Student: What is the starting design, and how does it sit on its target?

The target, 50S ribosomal protein L7/L12 from Candidatus Andersenbacteria: MAIDSRTFALIKQRLDEAERNIQFVRQTLDDNKEGESGGIELPETAAALEGERVVEGVFSGQNMIGNDGEEYPVPPNYASKSKLVEGDVLKLTIGTDGSFLYKQISPVERRRVVGTLVVDEDGAFGVKTPEKTFKLLLASVTFYRAQEGDEMTILLPVNGDAQWGAVENVIHH

The starting nanobody, numbered sequentially rather than by an antibody scheme: QVQLQESGGGLVQAGGSLRLSCAASGSISSSTVMGWYRQAPGKQREFVAISKGDYIMYAGSVKGRFTISRDNAKNTVYLQMNSLEPEDTAVYYCNVRRRNDEYWGQGTQVTVSA

The predicted pose of the binder on its target:
């Protein structure tokens, strides 16, 4: 009993297709995890609350500068995980219970730069690049478990004079 | 508001050891970053060590000689300093970072004589 070469090729083709389908499903599941809403610390509720306040603003590297002229604290873990970049437009919903819900609504175009994790003379964490040293959120350093001297890829706005970099990845070695 | 109380500084001969403690008032959790910084006379403050949960980072100049540890139940961070050198002479500051807030202690003097 022998499997002819044509039948063997078909079986192998089917296995390759199955493997690709598995990878597609896994990627689709991973992509849906990206849909996590911004720094949610709310009791869940479906109803819009009367008295909720909505503020739009621009991410400044740590906070949102609202269109009302006020500055709003952005949760550092949310900013780090979402890789927020200076100039990103955010929507803040303030519930009647005082809760904050951030949502990114208009990201700026990003550029990537590689640099080295340093601690500057005032004790702040940054990434030293040929261009300059960009500030980092401490939450990004601890999330990636980075060590001084590690290489990092940071995201910056394509235009403008940014002070902060959003960590995309840590490059070991 | 978090208030920080450092203790354990003093005078020690080179090669000796000291253990610094920093007790924090208020609520401290495993997500809180606690650490130590130091400032020698005529120099800017420099990073020594930080801890968040099981994550730890040391400055290169103290790695292998200093050990940071914490007791979350007591809201206290420690710095065990071994093999002290005269260059370690500085005021040591406790630092706590929680969400968008940062707190500093008043500092404790460590002096290492030759």
């Amino acid at each position: 009993m022998a499997i002819d070469s044509r039948t063997f090729a078909l079986i192998k083709q089917r296995l390759d297709e199955a493997e690709r389908n598995i990878q597609f499903v896994r990627q689709t599941l991973d992509d849906n995890k990206e849909g996590e809403s911004g720094g949610i610390e709310l009791p869940e509720t479906a109803a819009a609350l009367e008295g909720e306040r909505v503020v739009e603003g621009v991410f400044s590297g740590q906070n949102m500068i609202g269109n009302d002229g006020e500055e709003y604290p952005v949760p550092p873990n949310y900013a780090s995980k979402s890789k927020l970049v200076e100039g990103d437009v955010l929507k803040l919903t303030i519930g009647t219970d005082g809760s904050f819900l951030y949502k990114q609504i208009s990201p700026v175009e990003r550029r990537r730069v590689v640099g080295t994790l340093v601690v500057d003379e005032d004790g702040a964490f940054g990434v030293k690049t040929p261009e300059k040293t960009f500030k980092l959120l401490l939450a990004s350093v601890t999330f990636y478990r980075a060590q001084e001297g590690d290489e990092m890829t940071i995201l910056l706005p394509v235009n403008g004079d940014a002070q902060w970099g959003a960590v995309e990845n840590v490059i070991h070695h | 508001q978090v208030q920080l109380q450092e203790s354990g500084g003093g005078l020690v001969q080179a090669g000796g050891s000291l253990r610094l403690s920093c007790a924090a008032s208020g609520s401290i959790s495993s997500s809180t970053v606690m650490g130590w910084y130091r400032q020698a006379p005529g120099k800017q403050r420099e990073f020594v060590a930080i801890s968040k949960g099981d994550y730890i980072m040391y400055a290169g100049s103290v790695k292998g000689r200093f050990t940071i540890s914490r007791d979350n139940a007591k809201n206290t961070v420690y710095l065990q300093m071994n093999s002290l050198e005269p260059e370690d002479t500085a005021v040591y500051y406790c630092n706590v970072r929680r969400r968008n807030d940062e707190y500093w202690g008043q500092g404790t003097q460590v002096t290492v004589s030759a």

Tutor: Its CDR2 lies along the target's Phe125, Thr142 and Arg145 to Gln147. Framework residues meet the target's Val119, Glu121 and Gly123, while CDR1 and CDR3 both touch its Leu138. All structures and outcomes here are computed predictions, and real binding may differ.

Student: What do the binder mutations Val33→Ile, Lys52→Phe and Asp54→Glu do together?

Tutor: This candidate is predicted to bind far worse. Val33 touched the target's Leu138, Lys52 hydrogen-bonded to its Thr142, and Asp54 formed a salt bridge with its Arg145. No reliable pose emerges afterwards, and the blame cannot be assigned to one mutation.

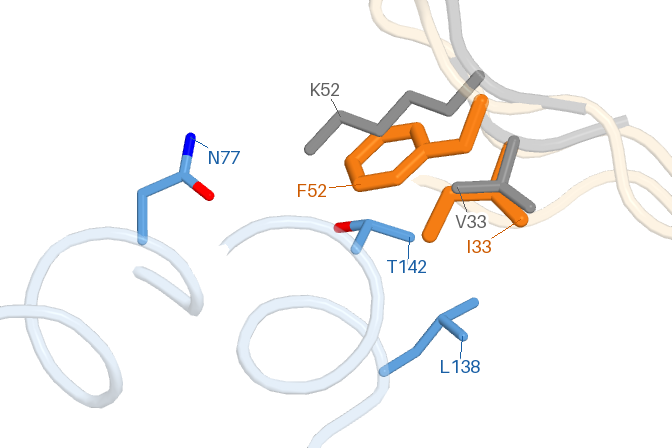
Lys52→Phe and Val33→Ile overlaid on the parent's pose, with old side chains gray, new ones orange, and target Asn77, Leu138 and Thr142 blue. Throughout, dashed lines are the polar contacts of just the one model drawn; the text counts only contacts that most of the models share.

Student: What about Lys52→Val with Tyr55→Phe?

Tutor: The pair is predicted to be helpful and enters the parent sequence. Position 52 trades its hydrogen bond for nonpolar contact with target Leu138. Tyr55 lay against target Thr142 and Arg145 and hydrogen-bonded to the Ala146 backbone; Phe55 loses that bond but nestles against all of them and Val141.

The pose also shifts: binder Val33 and Arg97 leave Leu138, while binder Tyr37 reaches target Glu121, and Arg45 bonds to that residue's backbone and pairs with target Asp122. A better hydrophobic fit is plausible, though neither mutation is isolated.

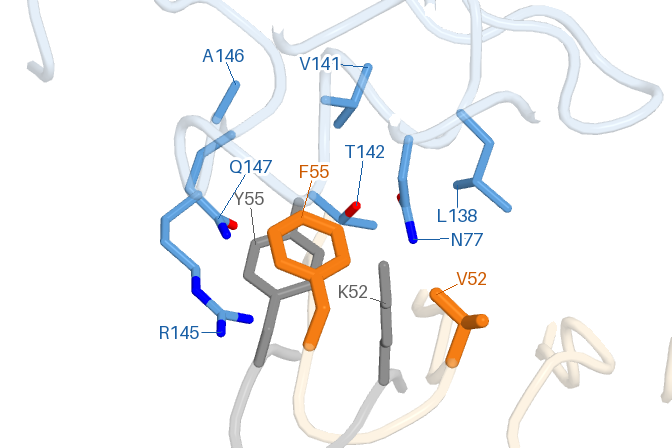
Tyr55→Phe and Lys52→Val with target Leu138, Val141, Thr142, Arg145 and Ala146.

Student: And Gly53→Glu in CDR2?

Tutor: It is predicted to be harmless, without a gain, so the parent sequence stays. The glycine had no lasting contact, and the glutamate lands near target Glu36, apparently with little cost from the like charges.

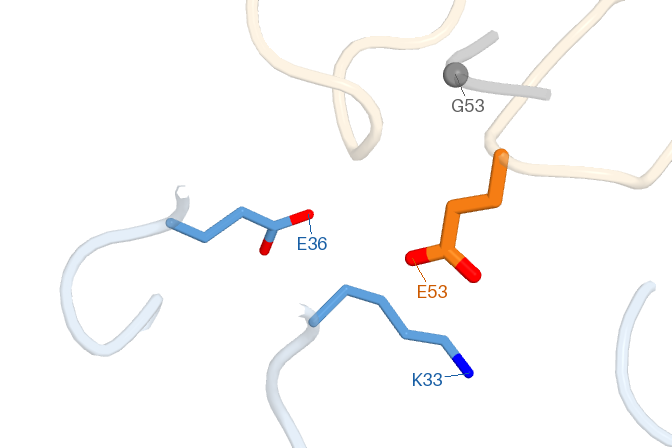
Gly53→Glu with target Lys33 and Glu36.

Student: How do Asp54→Trp and Arg97→His fare?

Tutor: They give a much poorer predicted binder, with no dependable pose. Asp54 paired with target Arg145, which tryptophan has no charge to do. Arg97 hydrogen-bonded to the target's Asp122 backbone and touched Gly123. Either loss could matter.

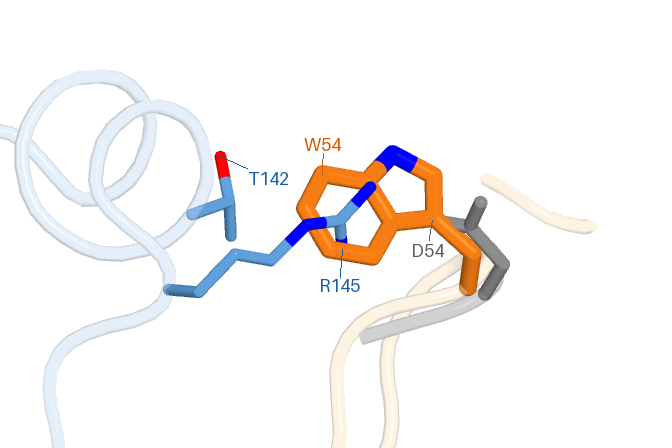
Asp54→Trp overlaid on the parent's pose, with target Thr142 and Arg145.

Student: Suppose we combine Ile56→Leu, Arg97→Thr and Glu102→Leu.

Tutor: Predicted binding is about the same, and they are not kept. Position 56 holds target Gln147 through its backbone, which leucine does too. Thr97 loses the arginine's contacts, while Leu102 rests against target Asp122, where glutamate had put a like charge. A loss and a gain may cancel.

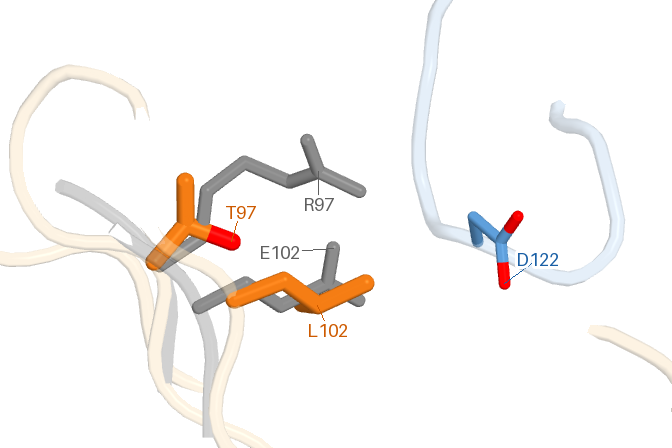
Arg97→Thr and Glu102→Leu near target Asp122, with the old binder overlaid on the new pose.

Student: What happens with Phe55→Pro and Tyr58→Arg?

Tutor: The candidate is expected to be a far weaker binder, and cannot be placed with confidence. Proline removes the ring lying across target Val141, Thr142, Arg145 and Ala146, and constrains the loop. Tyr58 bonded to target Gln147 through its backbone, which arginine could in principle preserve, so I suspect the proline more.

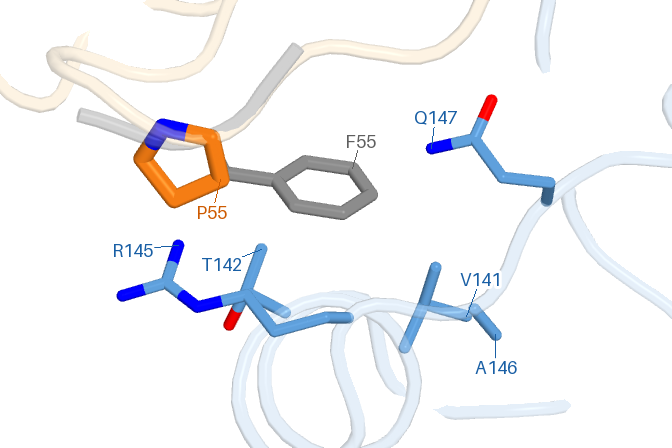
Phe55→Pro overlaid on the parent's pose, with target Val141, Thr142 and Arg145 to Gln147.

Student: And Met57→Leu alone?

Tutor: That is predicted to be very harmful. Met57 fitted against target Phe125, Gln147 and Glu148, whereas leucine yields no trustworthy pose. Both are hydrophobic, so the site probably needs methionine's slender, flexible shape.

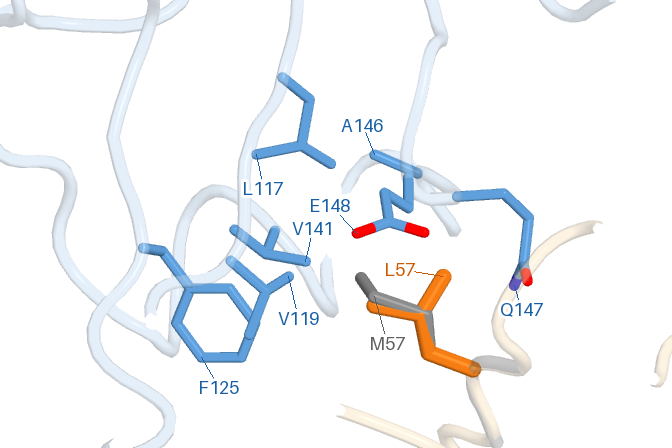
Met57→Leu overlaid on the parent's pose, among target residues including Phe125, Gln147 and Glu148.

Student: What of Tyr58→Ser, Arg97→His and Glu102→Tyr?

Tutor: The candidate is expected to bind about as well as the parent sequence, which stays. Ser58 keeps the backbone bond to target Gln147. His97 loses the bond to target Asp122 and only grazes Gly123, while Tyr102 removes the like charge and brushes both. Binder Val33 regains target Leu138, and Tyr37 leaves Glu121. Since His97 is tolerated here, Trp54 looks the likelier cause of the earlier drop.

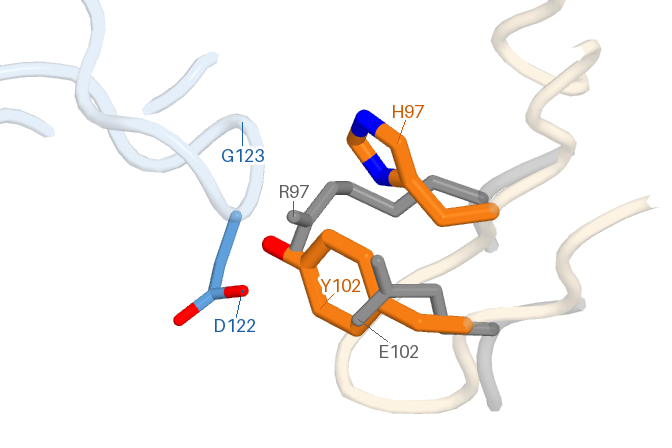
Arg97→His and Glu102→Tyr near target Asp122 and Gly123, with the old binder overlaid on the new pose.

Student: How about Glu102→Ser by itself?

Tutor: It is predicted to bind better and becomes the parent sequence. Serine makes no persistent contact, so the gain likely comes from removing a negative charge beside target Asp122. Leucine and tyrosine removed it too, but came with the loss of Arg97, which may have masked the benefit.

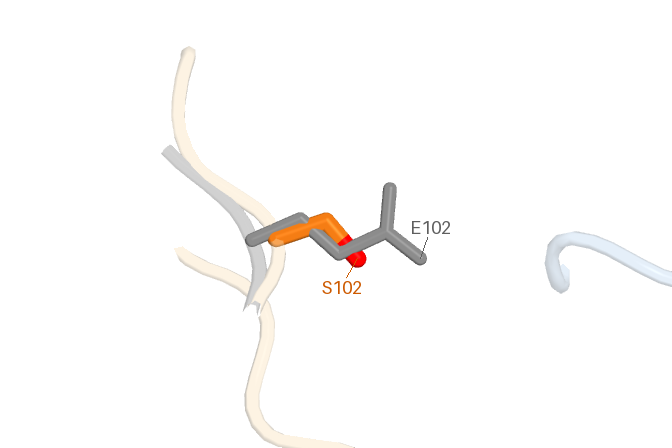
Glu102→Ser, with the old binder overlaid on the new pose and no target residue close enough to draw.

Student: What does Phe55→Leu do?

Tutor: It makes a far poorer predicted binder, without a credible pose. Leucine is nonpolar but smaller and not flat, so it probably cannot cover the target's Val141, Thr142, Arg145 and Ala146 as the ring did.

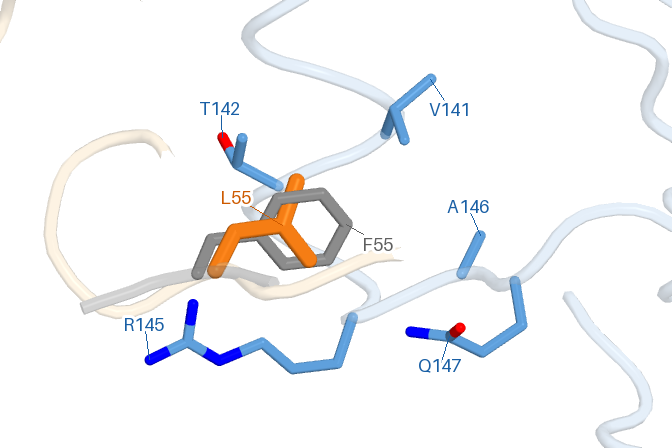
Phe55→Leu overlaid on the parent's pose, with target Val141, Thr142 and Arg145 to Gln147.

Student: And Ser30→Leu, in CDR1?

Tutor: The mutation is predicted to be harmless but no help, and is left out. Neither residue engages the target consistently. Binder Phe55 loses contact with target Ala146, at no evident cost.

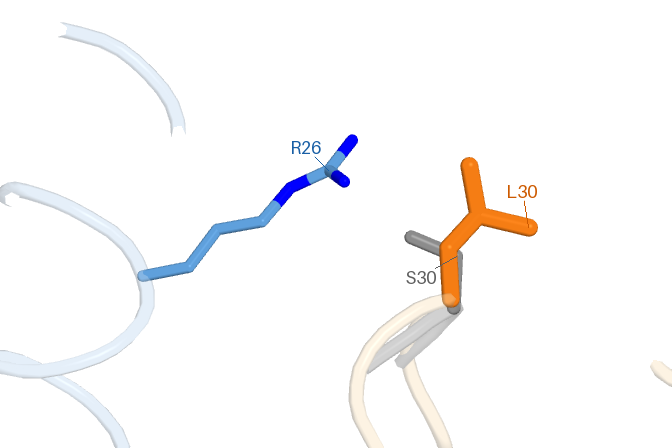
Ser30→Leu near target Arg26, with the old binder overlaid on the new pose.

Student: Where does Ile50→Pro lead?

Tutor: To a candidate predicted to bind much worse. Proline still touches target Phe125, and binder Val52 and Arg99 gain contact with target Leu138 and Gln62, respectively. But backbone hydrogen bonds vanish, from binder Tyr58 to target Gln147 and from binder Gly60 to target Glu148. Proline may distort the strand that supports CDR2.

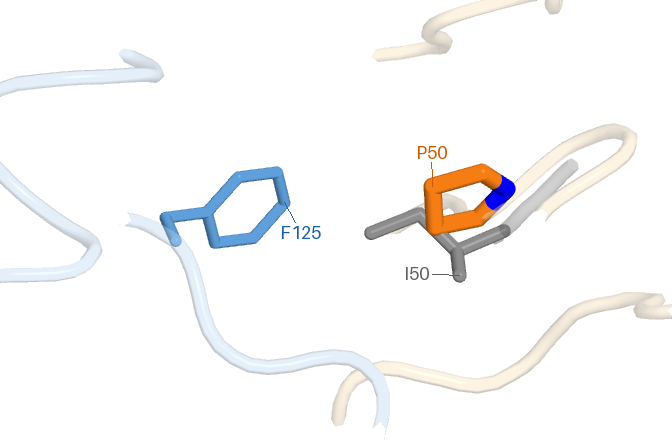
Ile50→Pro with target Phe125.

Student: What about Arg99→Gly and Asn100→Asp in CDR3?

Tutor: Predicted binding hardly changes, so the parent sequence stands. Glycine gives up the arginine's packing and salt bridge with target Asp31, and position 100 has no stable contact either way. That bridge seems dispensable.

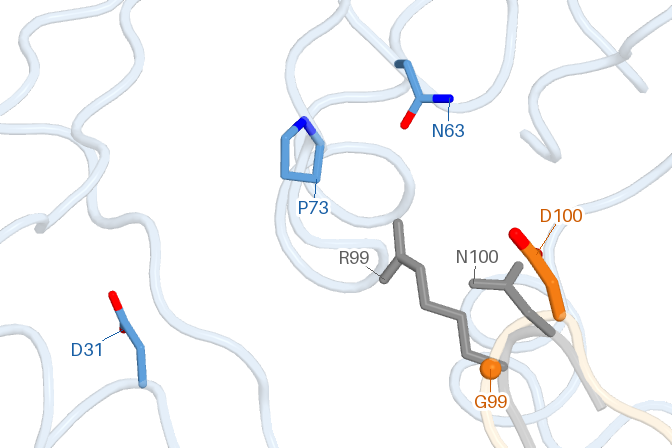
Arg99→Gly and Asn100→Asp with target Asp31, Asn63 and Pro73.

Student: And Phe55→Ile with Arg98→Trp?

Tutor: Together they are predicted to be strongly harmful, leaving the pose uncertain. Arg98 merely skimmed target Lys33, whereas Phe55 covered the patch from target Val141 to Ala146. Losing the ring fits the leucine result, though tryptophan may contribute.

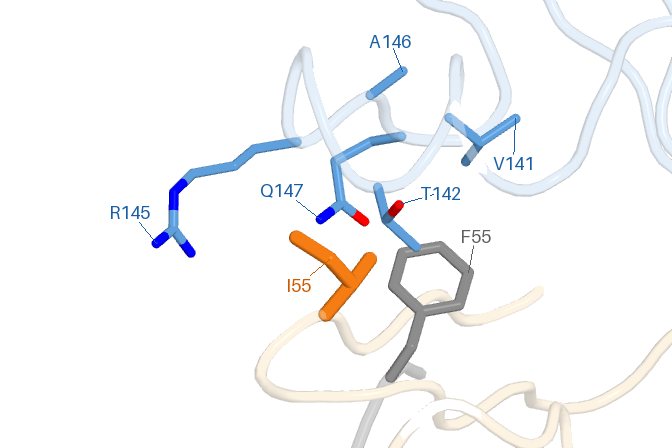
Phe55→Ile with target Val141, Thr142 and Arg145 to Gln147.

Student: How do Gly53→Glu, Ala59→Pro and Arg99→Gly fare together?

Tutor: This is expected to be a stronger binder, and all three join the parent sequence. Position 53 has no lasting contact before or after, Pro59 grazes target Glu148 as alanine did, and Gly99 drops the bridge to target Asp31. Binder Tyr37 gains contact with target Asp122, while Gly60 loses its backbone bond to Glu148. These contacts don't explain the gain. Proline is the only mutation not seen earlier and might stiffen the backbone, but it is not isolated.

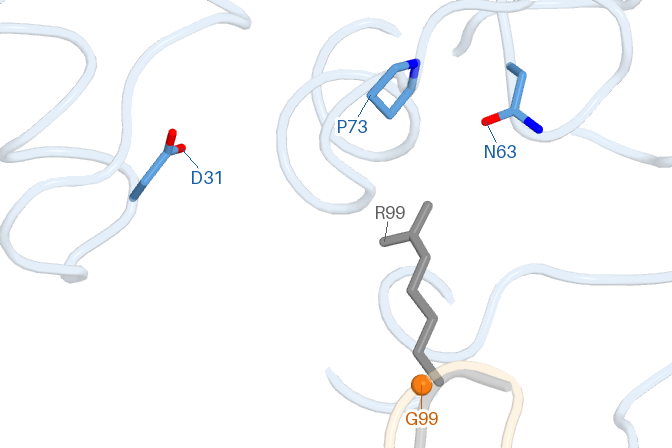
Arg99→Gly with target Asp31, Asn63 and Pro73.

Student: Which design is best overall?

Tutor: That one, carrying Lys52→Val, Gly53→Glu, Tyr55→Phe, Ala59→Pro, Arg99→Gly and Glu102→Ser. It is predicted to bind far better than the start, with a confidently modelled interface.

Its sequence: QVQLQESGGGLVQAGGSLRLSCAASGSISSSTVMGWYRQAPGKQREFVAISVEDFIMYPGSVKGRFTISRDNAKNTVYLQMNSLEPEDTAVYYCNVRRGNDSYWGQGTQVTVSA

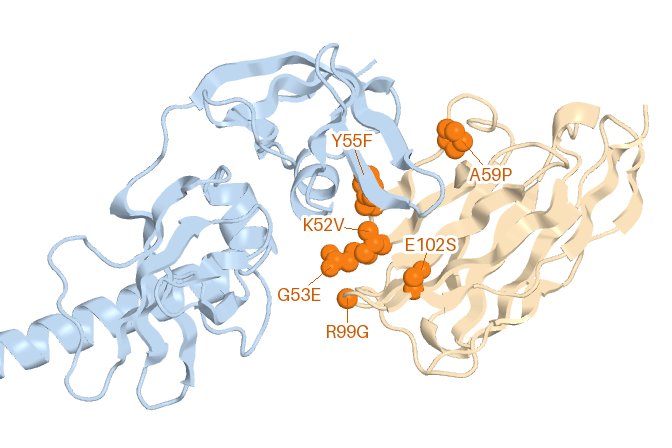
The final complex, with the target pale blue, the binder pale orange, and side chains that differ from the start as orange spheres.

Student: So what does this target want from a binder?

Tutor: The predictions favor a CDR2 with an aromatic ring at 55 over target Val141 to Ala146, and methionine at 57 and isoleucine at 50 against target Phe125. The best design also has valine at 52 on target Leu138 and aspartate at 54 on target Arg145, though neither is tested alone. Positions 56 and 58 hold target Gln147 through their backbones and tolerate some side-chain change.

Around the target's acidic Glu121 and Asp122, the modelled interface uses binder Tyr37, Gln44, Arg45 and Arg97, and favors a small neutral residue at 102. The predictions argue against a negative charge at 102, proline at 50, leucine at 57, and giving up the ring at 55.